Designing a minibinder against an Alteromonadales protein-tyrosine-phosphatase

The site on this protein-tyrosine-phosphatase from Alteromonadales posed a mixed chemical problem. It offered the edge of a β-strand and the end of a helix, where backbone groups were available for hydrogen bonding, with hydrophobic side chains lying between them. All structures and outcomes here were computed by structure prediction, and no binding was measured.

Target sequence: MSAHPYDVLSLNNGANIIFTPCPGTKTQNLADSIATLKAADTHMLLSLMPQKELEKNNVESINSECKKHDITWFHLPINDDEAPKQPFTSSWNTHKTDILQAIQQKQTIAIHCKGGTGRTGLMAALILNSAGYTKEEVYSLVQSIRPKALTIELQKEYFNNFEV

Starting binder, 64 residues: QPPVLSASRRARLRAALRNGAYFRSSDPEIAREYMFLRRIILANNRRGSRASRARRRRRRRRRQ

Predicted starting complex, target first:
Amino acid sequence: MSAHPYDVLSLNNGANIIFTPCPGTKTQNLADSIATLKAADTHMLLSLMPQKELEKNNVESINSECKKHDITWFHLPINDDEAPKQPFTSSWNTHKTDILQAIQQKQTIAIHCKGGTGRTGLMAALILNSAGYTKEEVYSLVQSIRPKALTIELQKEYFNNFEV
Amino acid sequence: QPPVLSASRRARLRAALRNGAYFRSSDPEIAREYMFLRRIILANNRRGSRASRARRRRRRRRRQ
């Protein structure tokens, strides 16, 4: 039980979405946590913690650790317990085509915030809705892994009003 | 030990699994619960008529 924890949603097209807490803040240091996620077949890692939160947790070298393993890293910051705003919106618009292409190519995308629940579940929901799942299907899939995801009112309203 | 997943969460998982998704976990207790529910859903899907017969034939071709 000393490996970095994660849960996997495997989609019917063969792609995977990993829900995981912040690498380097649980049972393994940052380098070993990223190696664990690589061994779980991670192609792309989405970090949702703002830069100051990454620094507070001493994990600002996530990008360089991902590069060592040929993991694509995108930063899509969401403040804890809030709805996304800038700079998330710009980052999502810049990267969403690559993220959705990874889904179409049956690749594995790992998503983390601090706890791997609220913000992580919201990001997974946006990806799934953009990939063609209905909002009802998304609630069922995401809340099966993280029952408390999409329950904070501002995040729920953001998702409910999200247009693909 | 008591079930790892609540009854409500298990119902939610059944709905998701019917859409062809499935779930894995690095936690072996949760992983066992996901595998158990998936087997139940797959068994129910075999109640279909001709598709079920074709799937049974593929399973009997063992390798496995």
């Amino acid at each position: 039980m000393s490996a970095h924890p994660y849960d996997v949603l495997s989609l019917n097209n063969g792609a995977n979405i990993i829900f995981t807490p912040c690498p380097g803040t649980k049972t393994q240091n940052l380098a070993d946590s990223i190696a664990t996620l690589k061994a779980a077949d991670t192609h792309m890692l989405l970090s949702l913690m703002p830069q100051k939160e990454l620094e507070k947790n001493n994990v600002e070298s996530i990008n360089s650790e991902c590069k060592k393993h040929d993991i694509t890293w995108f930063h899509l910051p969401i403040n804890d317990d809030e709805a996304p705003k800038q700079p998330f919106t710009s980052s999502w618009n810049t990267h969403k085509t690559d993220i959705l292409q990874a889904i179409q190519q049956k690749q594995t995308i790992a998503i983390h915030c601090k706890g791997g629940t609220g913000r992580t579940g919201l990001m997974a929901a946006l990806i799934l809705n953009s990939a063609g799942y209905t909002k009802e299907e998304v609630y069922s899939l995401v809340q099966s892994i993280r029952p408390k995801a999409l329950t904070i009112e501002l995040q729920k309203e953001y998702f409910n009003n999200f247009e693909v | 030990q008591p079930p790892v997943l609540s009854a409500s969460r298990r119902a939610r998982l059944r709905a998701a699994l019917r859409n062809g998704a499935y779930f894995r976990s690095s936690d072996p207790e949760i992983a066992r619960e996901y595998m158990f529910l998936r087997r139940i859903i797959l068994a129910n899907n075999r109640r279909g008529s001709r598709a079920s017969r074709a799937r049974r034939r593929r399973r009997r071709r063992r390798r496995q």

In the starting model, binder residues 22 to 26 ran alongside target Y6 to S10, backbone to backbone, while the binder's first helix lay against target Q143 to P147. Each trial mutated the incumbent, the best binder so far.

Trial 1 made A21H in a binder loop, where alanine had only grazed target L9, S10 and L141. The mutation was computed to be favorable and entered the incumbent. Histidine nestled against target L11, Y133 and L141 and hydrogen-bonded to Y133, while binder R24 lost its hydrogen bond to target S10. The ring probably filled space that a methyl group had left empty.

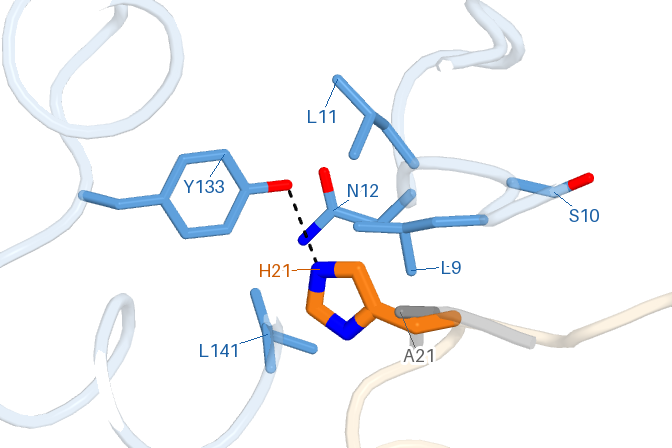
A21H, with the old side chain gray, the new one orange, and target L9, S10, L11, N12, Y133 and L141 blue. Throughout, dashed lines are the polar contacts of just the one model drawn; some don't hold up in repeat predictions, and the text doesn't count them.

Trial 2 made Y22V+F23V in the binder strand. Y22 had paired with and rested on target S10, and F23 had contacted target L9, S144 and I145. The calculation strongly disfavored the pair. No reliable binding arrangement emerged. Valine may have been too short to bridge the target's strand and helix as phenylalanine had, but the mutations were not separated here.

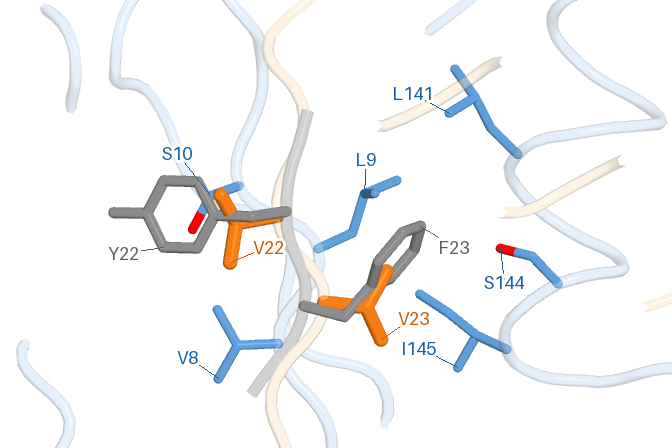
Y22V+F23V with target V8, L9, S10, L141, S144 and I145.

Trial 3 made R9W in the first helix. Arginine had hydrogen-bonded to the backbone of target S144 and I145 and lain against those residues and P147. The result was a large predicted loss. Tryptophan touched the same residues without the hydrogen bonds, and binder R12 lost contact with target Q143. Carbonyls at a helix end lack partners within the helix, so covering them without donating to them was probably costly.

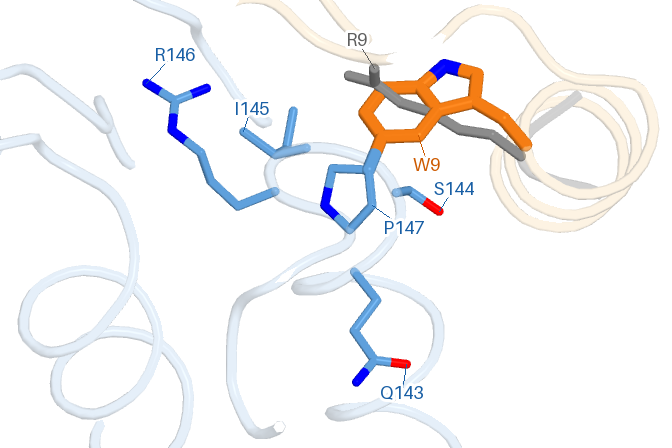
R9W with target residues Q143 through P147.

Trial 4 made R24K in the strand, where arginine had paired with the backbone of target V8 and leaned on that residue. This variant was superior by the score and became the incumbent. Lysine kept the same contacts, while binder H21 traded its hydrogen bond to target Y133 for one to the N12 backbone, and the backbone of binder N19 bonded to N12. The benefit may have come from this adjustment nearby, since position 24 itself offered no explanation.

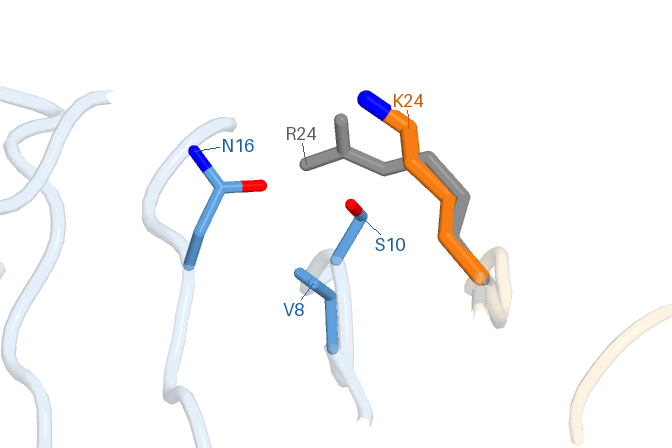
R24K with target V8, S10 and N16.

Trial 5 made R9Y+R12I in the first helix. R9 had bonded to the backbone of target S144 and I145, and R12 had bonded to that of Q143 while touching Q143 and S144. The combination was expected to hurt badly, and the binder could not be placed with confidence. Removing flexible donors from the target's helix end was a plausible cause, though neither mutation could be singled out.

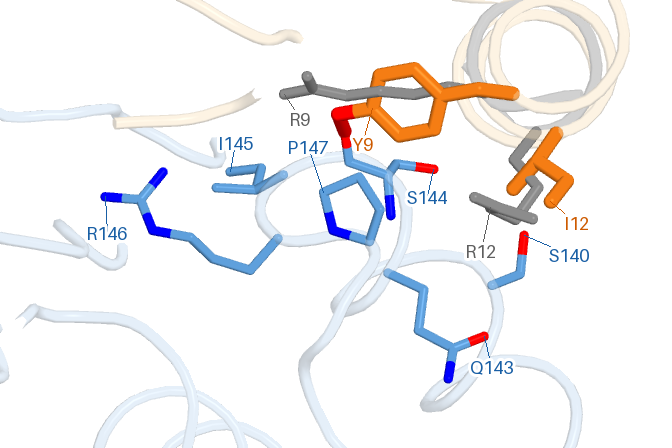
R9Y+R12I with target S140 and Q143 through P147.

Trial 6 made Y22V alone, replacing the tyrosine that had paired with and rested on target S10. It was inferior by the score. Backbone pairing survived, but the side-chain contact disappeared, as did the bond from binder H21 to the target N12 backbone. Although valine generally suits strands, its short, β-branched shape may have fitted poorly here.

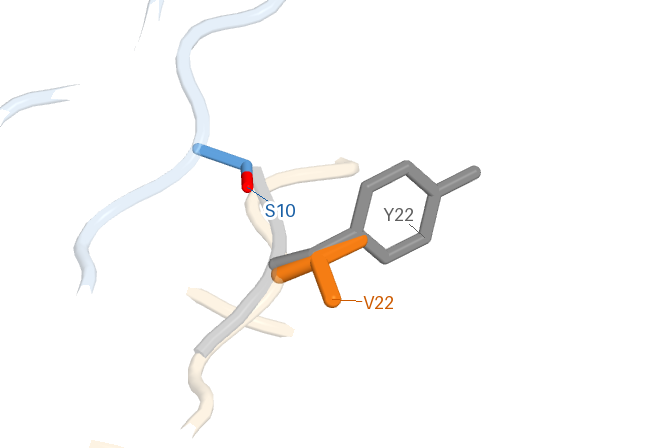
Y22V with target S10.

Trial 7 made R10K at a first-helix position with no persistent target contact. The calculation disfavored it. Lysine also stayed clear of the target, while the hydrogen bond from binder H21 moved from the target N12 backbone back to Y133. Any effect was presumably indirect.

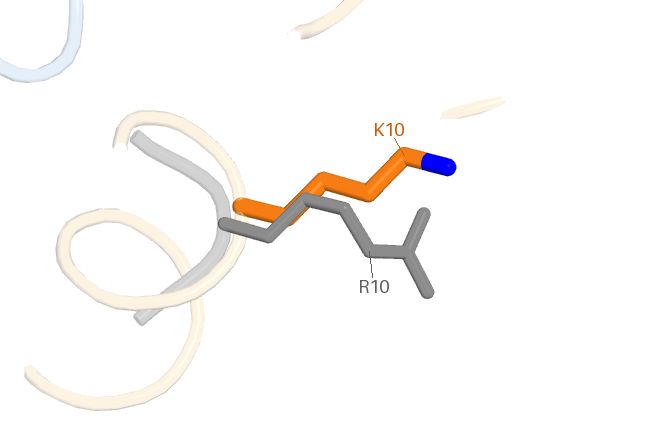
R10K, with no target residue near enough to draw.

Trial 8 made R9Q+Y22L. R9 had bonded to the backbone of target S144 and I145 and touched P147, while Y22 had paired with and rested on target S10. The pair gave a predicted gain, and both mutations were carried forward. Glutamine kept the S144 backbone bond and contact with S144 and P147 but released I145. Leucine kept only the backbone pairing, and binder F23 drew away from target S144. These sparser contacts did not explain the gain, which could not be assigned to either mutation.

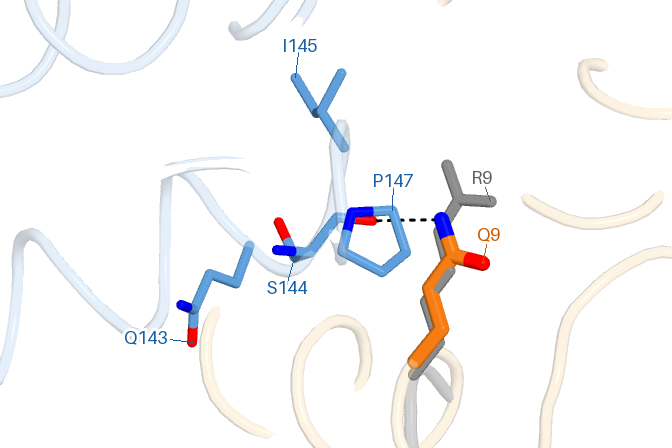
R9Q with target Q143, S144, I145 and P147.

Trial 9 made Q9R+R10K. Q9 had bonded to the target S144 backbone and touched S144 and P147, whereas R10 had no lasting partner. The change was computed to be unfavorable. Arginine at position 9 recovered its interactions with target I145, and binder H21 reached target L9, so added contacts did not ensure improvement. Because R10K had been disfavored alone, the loss could not be pinned on Q9R.

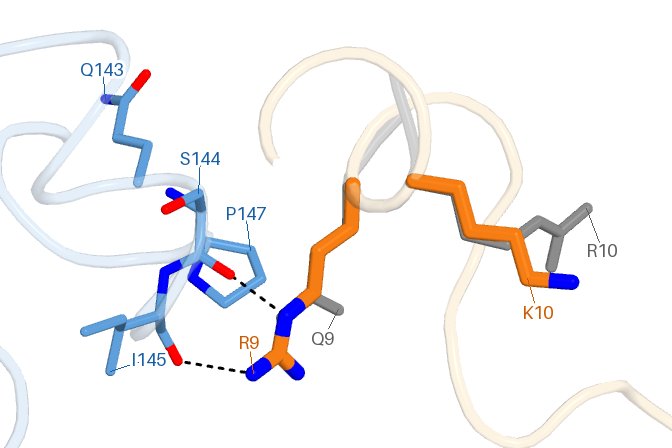
Q9R+R10K with target Q143, S144, I145 and P147.

Trial 10 made Y34E in the second helix, where tyrosine had only brushed target D7 and I145. The variant was far inferior by the score, and the prediction settled on no dependable complex. A carboxylate may have been repelled by D7, or the aromatic ring may have been supporting the binder's own fold.

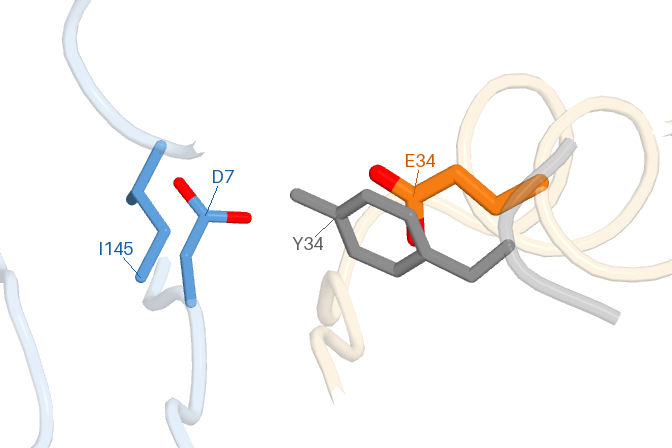
Y34E with target D7 and I145.

Trial 11 made L22V, at a leucine whose only contact had been backbone pairing with target S10. A predicted loss followed. Valine preserved the pairing, and binder F23 regained contact with target S144, so the contacts gave no clear cause. Valine had now trailed both tyrosine and leucine, suggesting a preference for a longer side chain without β-branching.

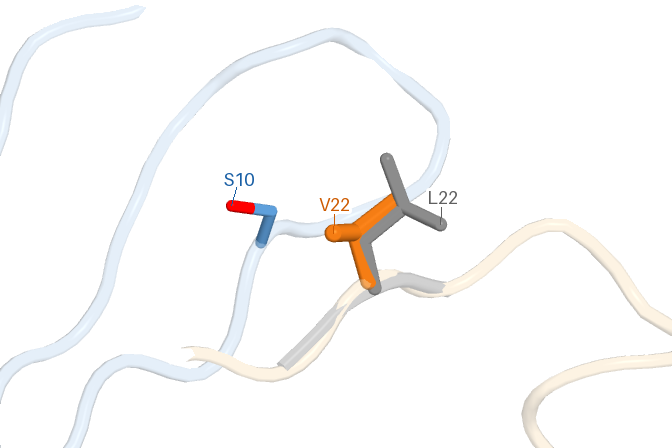
L22V with target S10.

Trial 12 made I30L in the second helix, where isoleucine had lain just within reach of target D7. The swap was expected to hurt. Leucine was equally peripheral, and binder F23 again picked up target S144. The interface did not account for the result, which might have reflected packing within the binder.

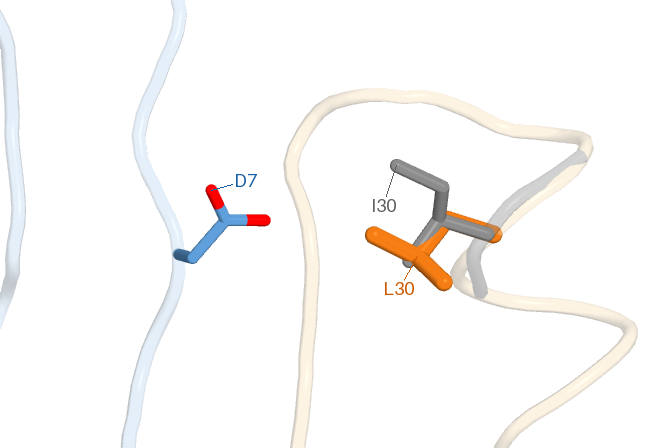
I30L with target D7.

Trial 13 made S25N in the strand, where serine had hydrogen-bonded to target D7. This was computed to be highly unfavorable, leaving no trustworthy docked structure. A small hydroxyl probably met the aspartate at a distance that the longer amide could not match without disturbing the paired strands.

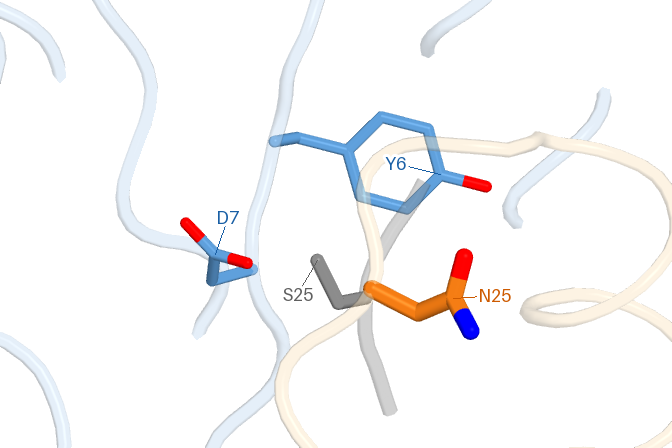
S25N with target Y6 and D7.

Trial 14 made N19I at the end of the first helix, where the asparagine backbone had bonded to target N12. The calculation disfavored it heavily, and the binder's position became uncertain. Asparagine tolerates backbone angles that isoleucine resists, so the mutation may have distorted the turn leading to binder H21.

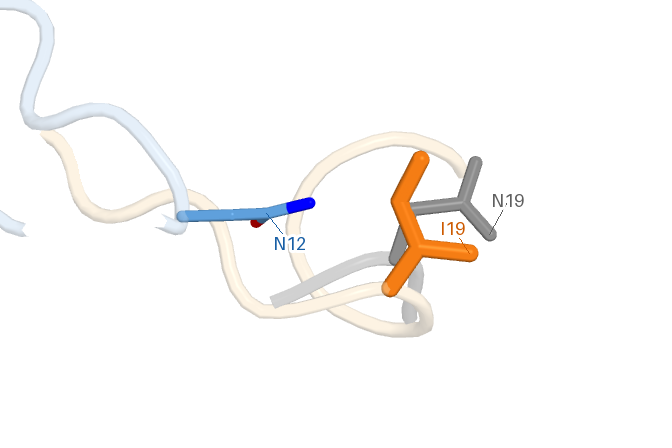
N19I with target N12.

Trial 15 made S8E+Y34L. S8, in the first helix, had made no regular target contact, and Y34 had skimmed target D7 and I145. Together they produced a large predicted loss. Neither new residue held a target contact, and binder S26 lost touch with target P5. A structural role for the tyrosine ring would fit both this result and Y34E, although S8E could have contributed.

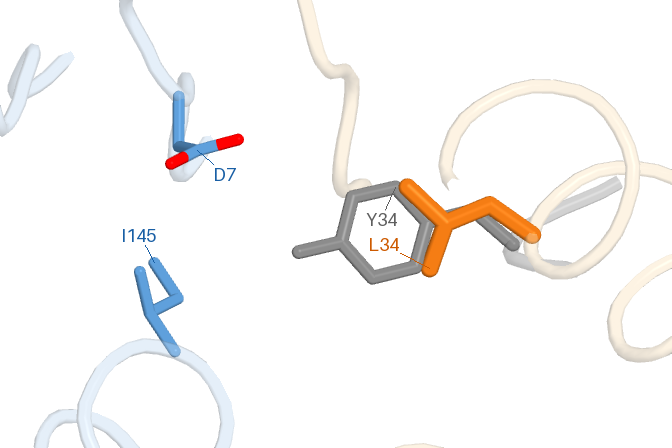
Y34L with target D7 and I145.

Trial 16 made Q9N, shortening the side chain that had bonded to the target S144 backbone and lain against S144 and P147. It proved much inferior by the score. Asparagine retained the bond and the P147 contact but no longer rested on S144, which instead gained a backbone hydrogen bond from binder R12 and contact with binder F23. Glutamine's extra methylene probably let it bond and pack at a more comfortable spacing.

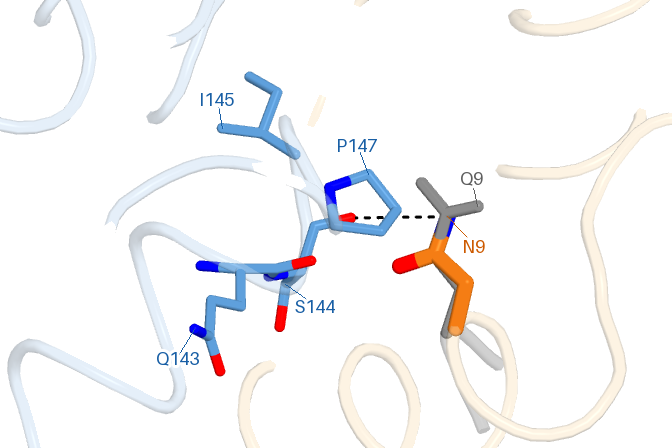
Q9N with target Q143, S144, I145 and P147.

Trial 17 made Q9I, replacing the same glutamine at target S144 and P147. The mutation was expected to hurt severely. Isoleucine touched only P147 and had no side-chain donor for the S144 backbone, consistent with a need for both reach and polarity.

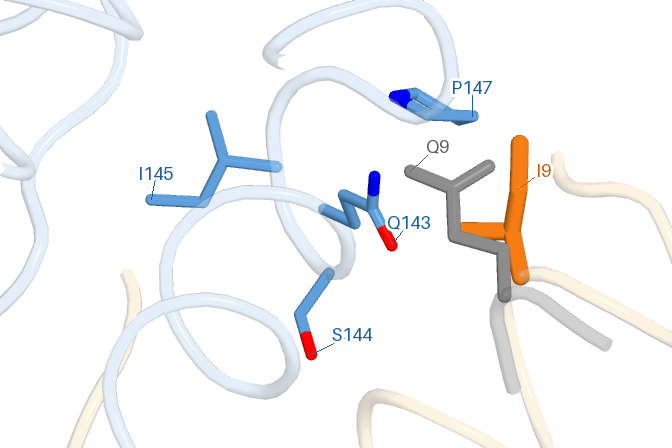
Q9I with target Q143, S144, I145 and P147.

The best design overall was the incumbent from trial 8, carrying R9Q+A21H+Y22L+R24K. It was far superior to the start by the score, and its interface was predicted with confidence.

Final binder: QPPVLSASQRARLRAALRNGHLFKSSDPEIAREYMFLRRIILANNRRGSRASRARRRRRRRRRQ

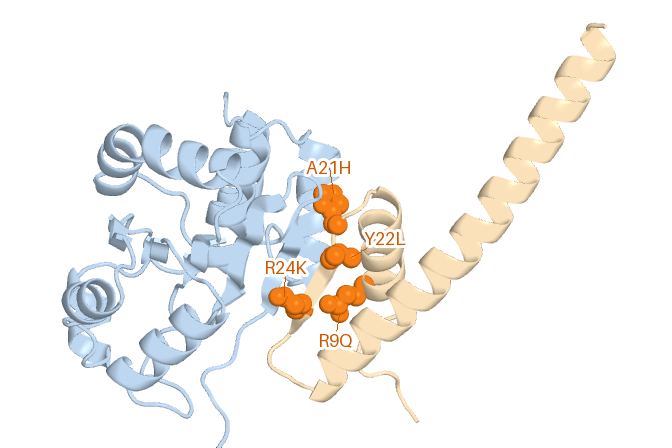
The final complex, with the target pale blue, the binder pale orange, and side chains that differ from the start as orange spheres.

Taken together, the predictions favored a binder that extended the target's sheet, with the backbones of binder L22, K24 and S26 paired to target S10, V8 and Y6. Along that binder segment they preferred leucine or tyrosine to valine at 22, lysine to arginine at 24, and a small hydroxyl at 25 facing target D7. Binder F23 supplied hydrophobic contact with target L9 and I145, though it was never varied alone. At binder position 21 they favored histidine, a polar ring able to lie against target L11, Y133 and L141 while bonding to N12.

At the target's helix end, the predictions favored a long, flexible donor at binder position 9, glutamine in the best design, with binder R12 and L13 resting on target S144. Aromatic, β-branched or shortened residues at 9 were best avoided. The calculation also favored keeping binder N19, R10, I30 and Y34, whose side chains made little or no target contact but whose tested replacements all brought predicted losses.